# Design review of a minibinder against a DUF86 domain-containing protein

Target, a DUF86 domain-containing protein: MSREYNLYLRDILEAIGRIERYTRGMDYEEFLADDLVQDGVIRNLMVIGEAVKLIPEPLKCEHADISWRKIAGMRDILIHAYFGIHNEIVWDVIRNKIPELQVAVRQMLDDEAA

Starting binder: GLEEQEKILEKILEKVEKVDTKSPKALMNANVQITNLLVKFYKDDSPTSGSPKGDRVLDKAIQIYFFLLENLAKVIKSPAEYQKLQKEAEAEQ

Structure prediction before any mutation:
Amino acid sequence: MSREYNLYLRDILEAIGRIERYTRGMDYEEFLADDLVQDGVIRNLMVIGEAVKLIPEPLKCEHADISWRKIAGMRDILIHAYFGIHNEIVWDVIRNKIPELQVAVRQMLDDEAA
Amino acid sequence: GLEEQEKILEKILEKVEKVDTKSPKALMNANVQITNLLVKFYKDDSPTSGSPKGDRVLDKAIQIYFFLLENLAKVIKSPAEYQKLQKEAEAEQ
């Protein structure tokens, strides 16, 4: 049972790692100018948003400072972004929400191993 | 904060309830407003924004956003046309 959602936690960490590598040293204007980076970030945000929906609620309750609905909501917004991407929201999520998520998910994995 | 975002959401909902879904301009005006609200909501780091009440505000805002995009897709033929209408609507704000 516990090992099943560990796969989702590891998927989240892998996707965060990709976003961090793609955007390293980049400011917002550079992000707006780079379609390939934008596509890579969006793909990994969709992975993260879907995976956080699969984290058990008791675990989320232990990390109530994380805006879980905003992270999942990003995936919902992105699947309807046919005409365009709301890059200001995307940038806020990767700069201001993803780092805190990474810490929380690492803690969840550490607690599971204990 | 969340009270202001709720008031803005209510105004947008009233506009959307009366919107001419065959008018690309009317749809895009509402779409710009809901997009601006979503930006403000995501940048709001307060505990109330992350609360169950904040979650319900976000859910409703996303629902309105989907409604507007689905109807825009029926009346706009290309991403270039979308961007042109978006810029025109933003200039009128």

All structures and binding effects described here were predicted by computation, and none was measured experimentally.

## The helical surface around target I77 and I89

Round 1 introduced Y65Q into binder helix 3, and the variant ranked far lower than the starting design, which served as the first template. The tyrosine had rested against target I77 and H86 and hydrogen-bonded to H86. With glutamine, no reliable binding arrangement emerged, so loss of the ring's packing was only a plausible cause.

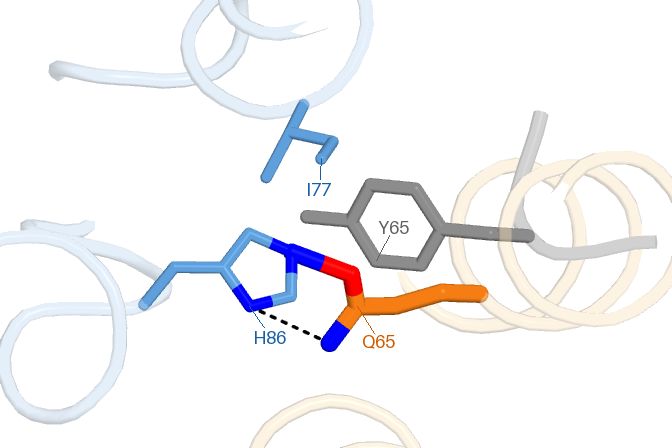
Y65Q near target I77 and H86, with the old side chain in gray, the new one in orange and target residues in blue. Throughout, dashed lines are the polar contacts of just the one model drawn; the text follows the consensus of the predictions, so the two can differ.

In round 2, V39R in binder helix 2 was predicted to impair binding severely. Valine had lain against target E88 and I89. Arginine could in principle pair with the glutamate, but the complex was too uncertain to show what it did.

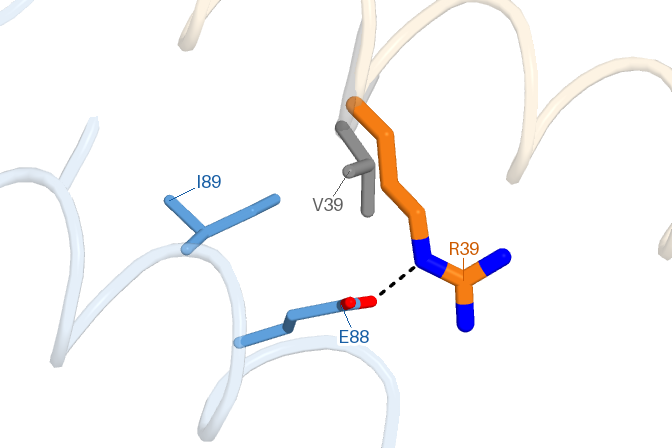
V39R beside target E88 and I89.

Round 3 tried Y42Q in the same helix, and predicted affinity was far lower. The tyrosine had contacted target K70, M74, I77, I89 and V93 while hydrogen-bonding to the backbone of K70 and M74. The variant could not be placed with confidence, perhaps because glutamine covers such a nonpolar surface poorly.

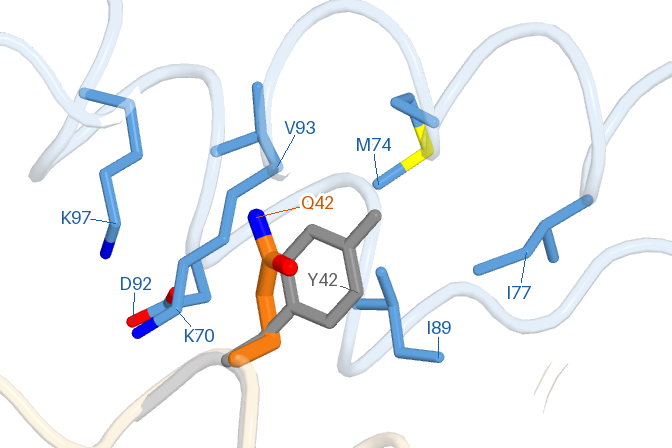
Y42Q among target K70, M74, I77, I89 and V93.

## Target H80 and the adjoining loop

Round 4 made L69Q in binder helix 3, which ranked far higher and became the template. Leucine had leaned on target H80, whereas glutamine lay against target Y82 and hydrogen-bonded to its backbone. Binder E70 also reached that tyrosine, while binder Y65 lost its hydrogen bond to target H86. An amide may suit this loop because it can pair with exposed backbone groups, which leucine cannot.

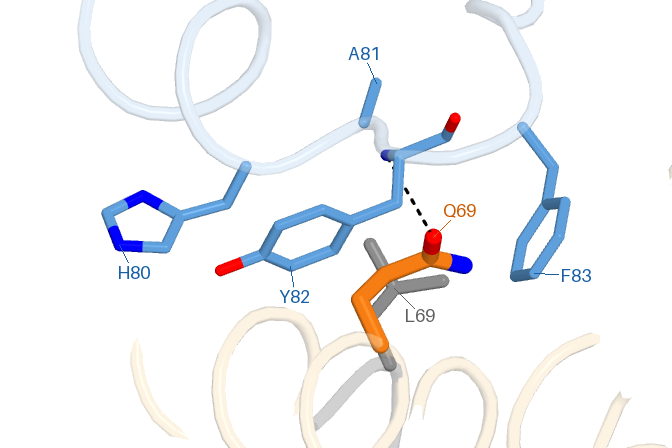
L69Q alongside target H80, A81, Y82 and F83.

## The charged borders at target K70 and E88

D44Q, in the loop after binder helix 2, was predicted to be damaging in round 5. The residue kept its backbone hydrogen bond to target K70. However, binder D45 lost its salt bridge to target K97, binder S49 its hydrogen bond to target K70, and binder F66 its contact with target D76. Aspartate may have helped shape the loop for its neighbours.

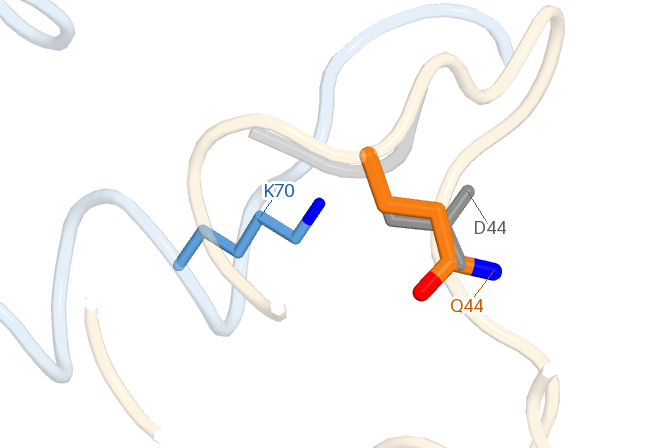
D44Q next to target K70.

In round 6, V39K was predicted to be tolerated, and the template kept valine. In this template, valine touched target H86, E88 and I89. Lysine gave up H86 but added a salt bridge to E88, while binder Y65 reached target H80 and regained its hydrogen bond to H86. Positive charge alone therefore seemed an unlikely explanation for the V39R result, although the templates differed.

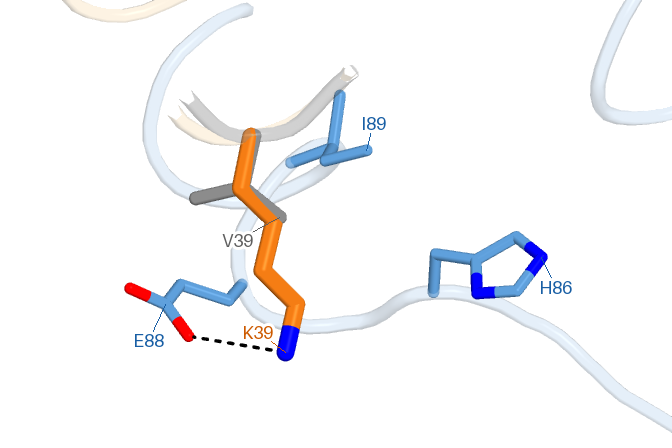
V39K with target H86, E88 and I89.

## The stretch from target D76 to F83

Round 7 brought F66I into binder helix 3, a substitution that was predicted to improve binding and was carried forward. Phenylalanine had contacted target D76 and H80, while isoleucine touched only H80. Binder D59 gained packing against target R69, and binder Q69 lost its hydrogen bond to the target Y82 backbone. The smaller side chain may have let the helix settle better, and the Q69 hydrogen bond appeared dispensable.

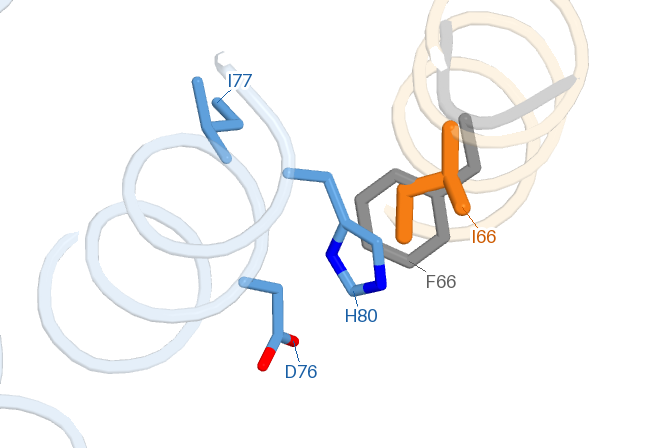
F66I facing target D76, I77 and H80.

Farther along that helix, A73K left predicted affinity about the same in round 8 and was not adopted. Alanine had touched target Y82 and F83. Lysine retained only Y82 and found no partner for its charge.

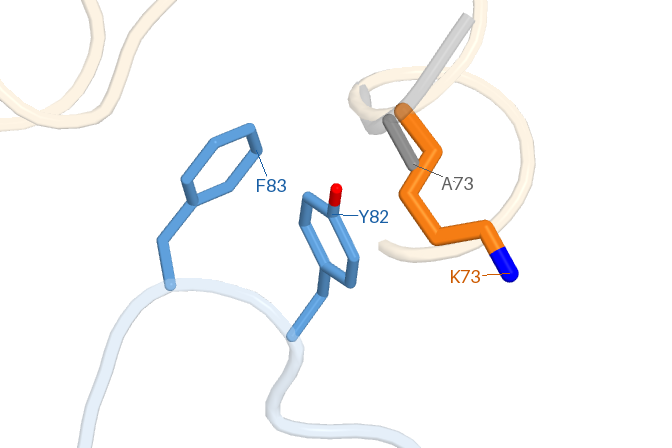
A73K near target Y82 and F83.

## The central patch around target G73, M74 and I77

Round 9 tested Y42V, which ranked lower than the template. Valine preserved the backbone hydrogen bond to target K97, but its packing shrank to I89 and the bonds to the K70 and M74 backbone disappeared. A short hydrophobic side chain apparently could not span this patch.

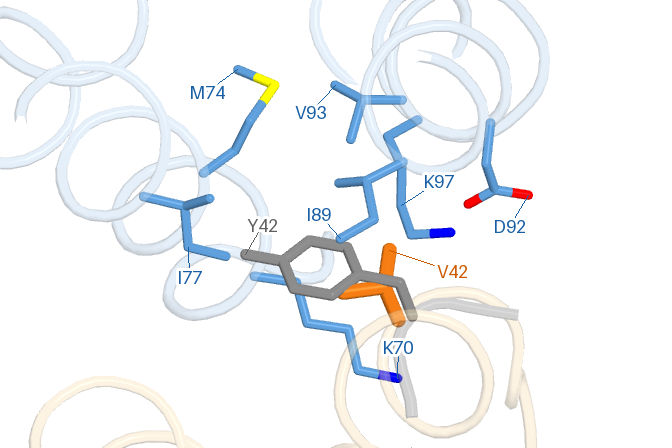
Y42V amid target K70, M74, I77, I89, V93 and K97.

Round 10 paired I62M/Y82E, in binder helices 3 and 4, and predicted affinity was lower. Methionine still covered target G73 and I77, and glutamate, like the binder tyrosine it replaced, met target F83. Binder Q69 gained hydrogen bonds to the backbone of target Y82 and F83, and binder L72 reached F83, but binder L38 lost target I77. Looser central packing or a charge beside an aromatic ring could have been responsible, and the two effects were not separated.

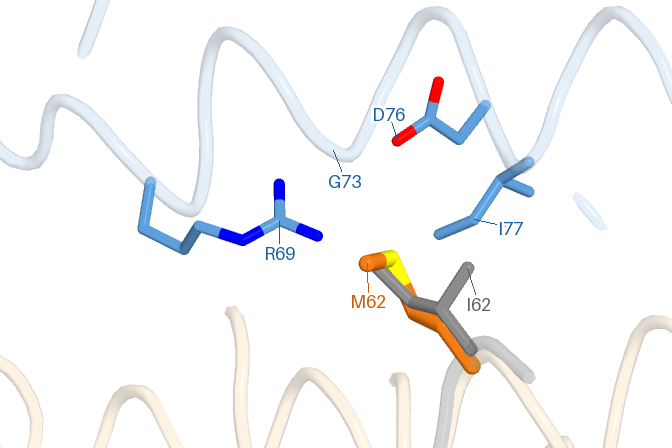
I62M opposite target R69, G73, D76 and I77.

Y42F/Q69L was predicted to impair binding in round 11. Phenylalanine preserved the tyrosine's packing but, lacking the hydroxyl, lost the hydrogen bonds to the backbone of target K70 and M74. Binder residue 69 shifted from target Y82 back to H80, and binder L38 left target I77. Because the second substitution reversed round 4, the cost of removing the hydroxyl remained unknown.

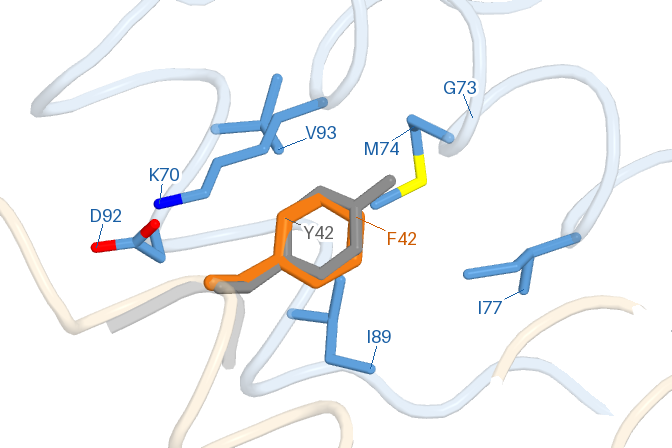
Y42F surrounded by target K70, M74, I77, I89 and V93.

In round 12, I62S ranked far lower. Isoleucine had covered target G73 and I77, whereas serine only grazed I77, and binder D59 lost its packing against target R69. Glycine leaves a hollow on a helix surface, and serine was probably too small and polar to fill it.

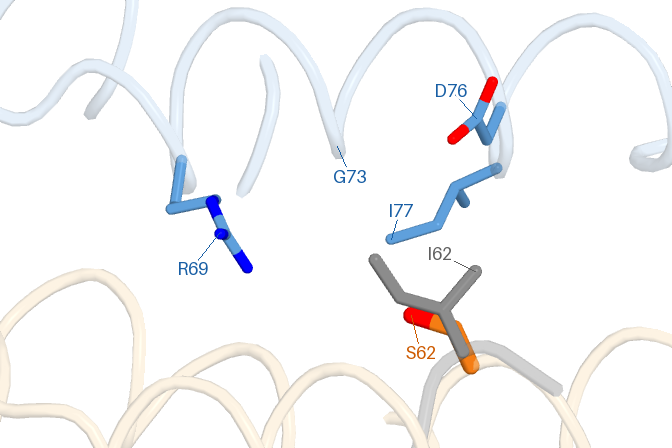
I62S across from target R69, G73, D76 and I77.

Round 13 combined V39K/Y42H, which was predicted to be highly damaging. Lysine again formed a salt bridge with target E88, and binder Y65 gained packing and a hydrogen bond with target H86. Histidine still touched target K70 and I89, but lost M74, I77, V93 and the tyrosine's hydrogen bonds to the target backbone. Since V39K alone had been neutral on an earlier template, histidine was the likelier cause.

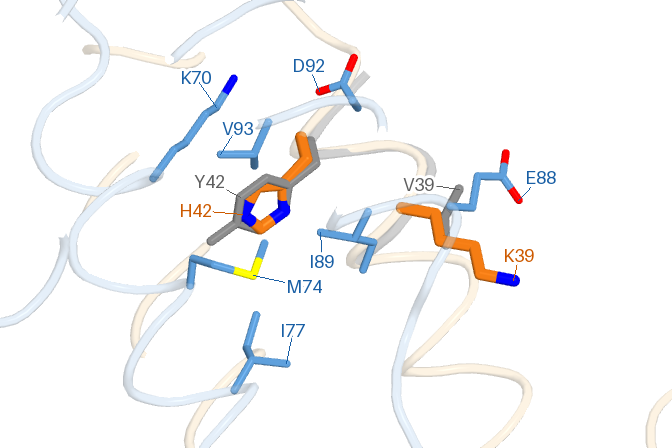
V39K/Y42H with target K70, M74, I77, E88, I89 and V93.

With D55E/Y65L in binder helix 3, round 14 gave lower predicted affinity. Binder residue 55 stayed against target R69, and residue 65 against target I77. Binder Y42 gained a backbone hydrogen bond to target K70, while binder L38 lost I77. Leucine may have supported the packing there less well than tyrosine, but neither substitution was tested alone.

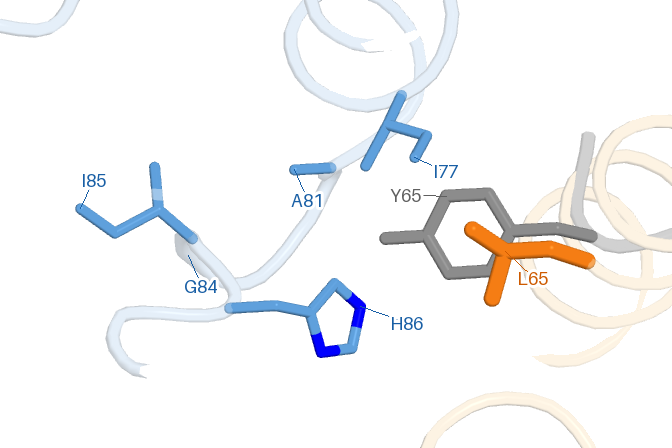
Y65L near target I77, A81 and H86.

## The flank from target D65 to K70

Round 15 tried D55H, which ranked level with the template and was not retained. Histidine lay against target R69 as aspartate had. Binder Y42 gained a backbone hydrogen bond to target K70, and binder D59 lost its packing on R69. Position 55 did not appear to need a negative charge.

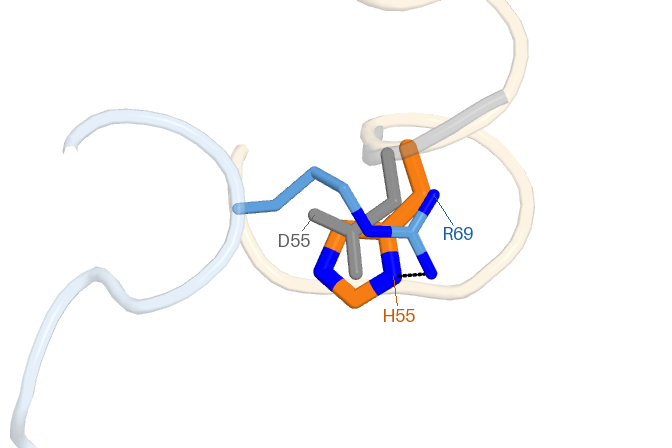
D55H beside target R69.

In round 16, F41I/G50K was predicted to be advantageous and became the template. In binder helix 2, isoleucine kept the backbone hydrogen bond to target K70 but lost the ring's packing there. In the following loop, where glycine had made no lasting contact, lysine lay against target D65 and hydrogen-bonded to its backbone. This wider footprint could explain the gain, although neither substitution could be credited individually.

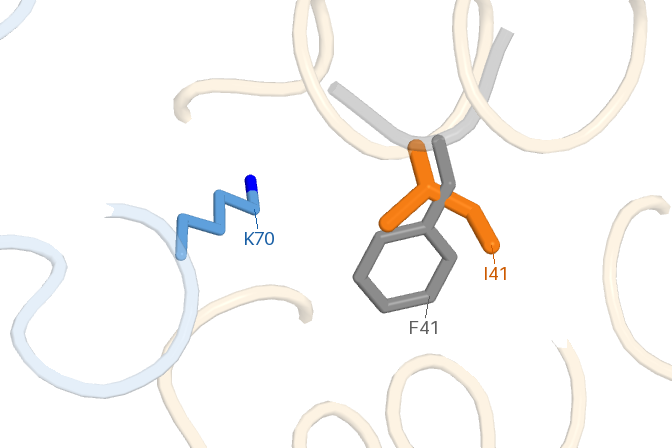
F41I next to target K70.

## The target loop from A81 to H86

Round 17 introduced Q69F/E90D, and the pair ranked lower. Glutamine had touched target Y82, while phenylalanine spread over target H80, A81, Y82 and F83, and binder P79 also reached F83. Position 90 in binder helix 4 made no persistent target contact with either side chain. The added contacts did not explain the decline, and an indirect effect of E90D remained possible.

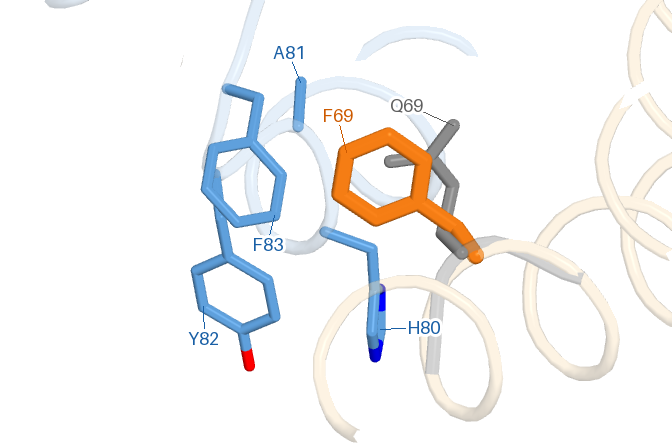
Q69F against target H80, A81, Y82 and F83.

Q86K in binder helix 4 was predicted to be tolerated in round 18, and the template was left unchanged. Glutamine had only brushed target H86, and lysine formed no stable contact, consistent with a peripheral position.

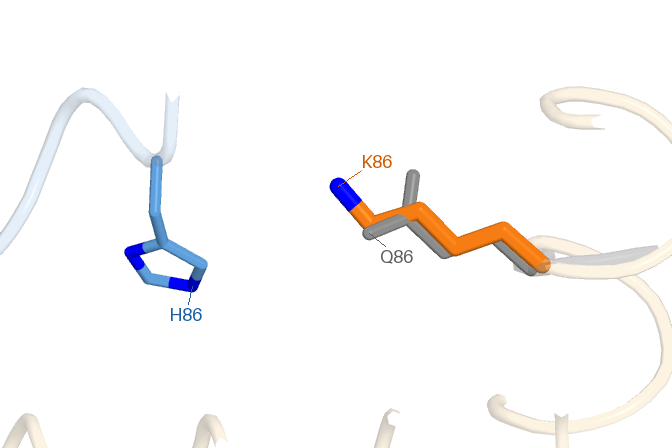
Binder Q86K near target H86.

## The interface as a whole

The best design was the round 16 template, which carried F41I/G50K/F66I/L69Q. It ranked far higher than the start, and its interface was predicted with confidence.

Final binder: GLEEQEKILEKILEKVEKVDTKSPKALMNANVQITNLLVKIYKDDSPTSKSPKGDRVLDKAIQIYIFLQENLAKVIKSPAEYQKLQKEAEAEQ

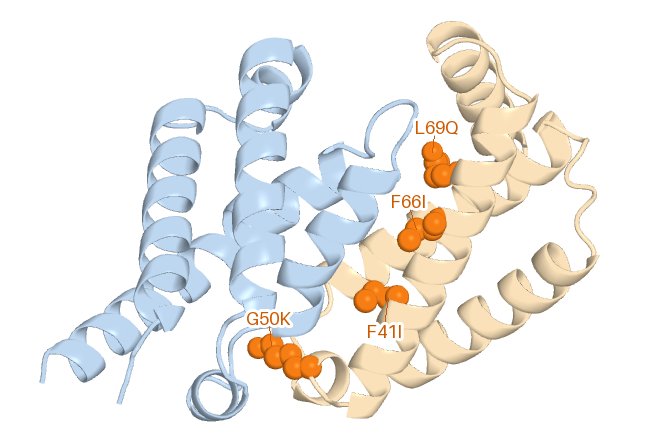
The final complex, with the target in pale blue, the binder in pale orange and side chains that differ from the start as orange spheres.

The predictions favored a nonpolar centre built on binder Y42, whose ring spanned target M74, I77, I89 and V93 while its hydroxyl bonded to the target backbone. They also favored a substantial hydrophobic residue at binder position 62, over target G73 and I77, with binder L38 and Y65 completing the packing on I77. Toward target H80 and Y82, the preferred binder residues were isoleucine at 66 and glutamine at 69.

Around that centre, the best model paired binder K43, D45 and D59 with target E88, K97 and R69, respectively. It kept binder D44 in the loop and, with I41 present, reached target D65 through binder K50. Binder positions 55, 73 and 86 each accepted a substitution without benefit, as did position 39 with lysine.

The predictions argued against replacing binder Y42, and against serine at 62, glutamine at 44 or 65, and arginine at 39. They favored preserving the central packing over collecting extra contacts at the rim, which did not reliably raise predicted affinity.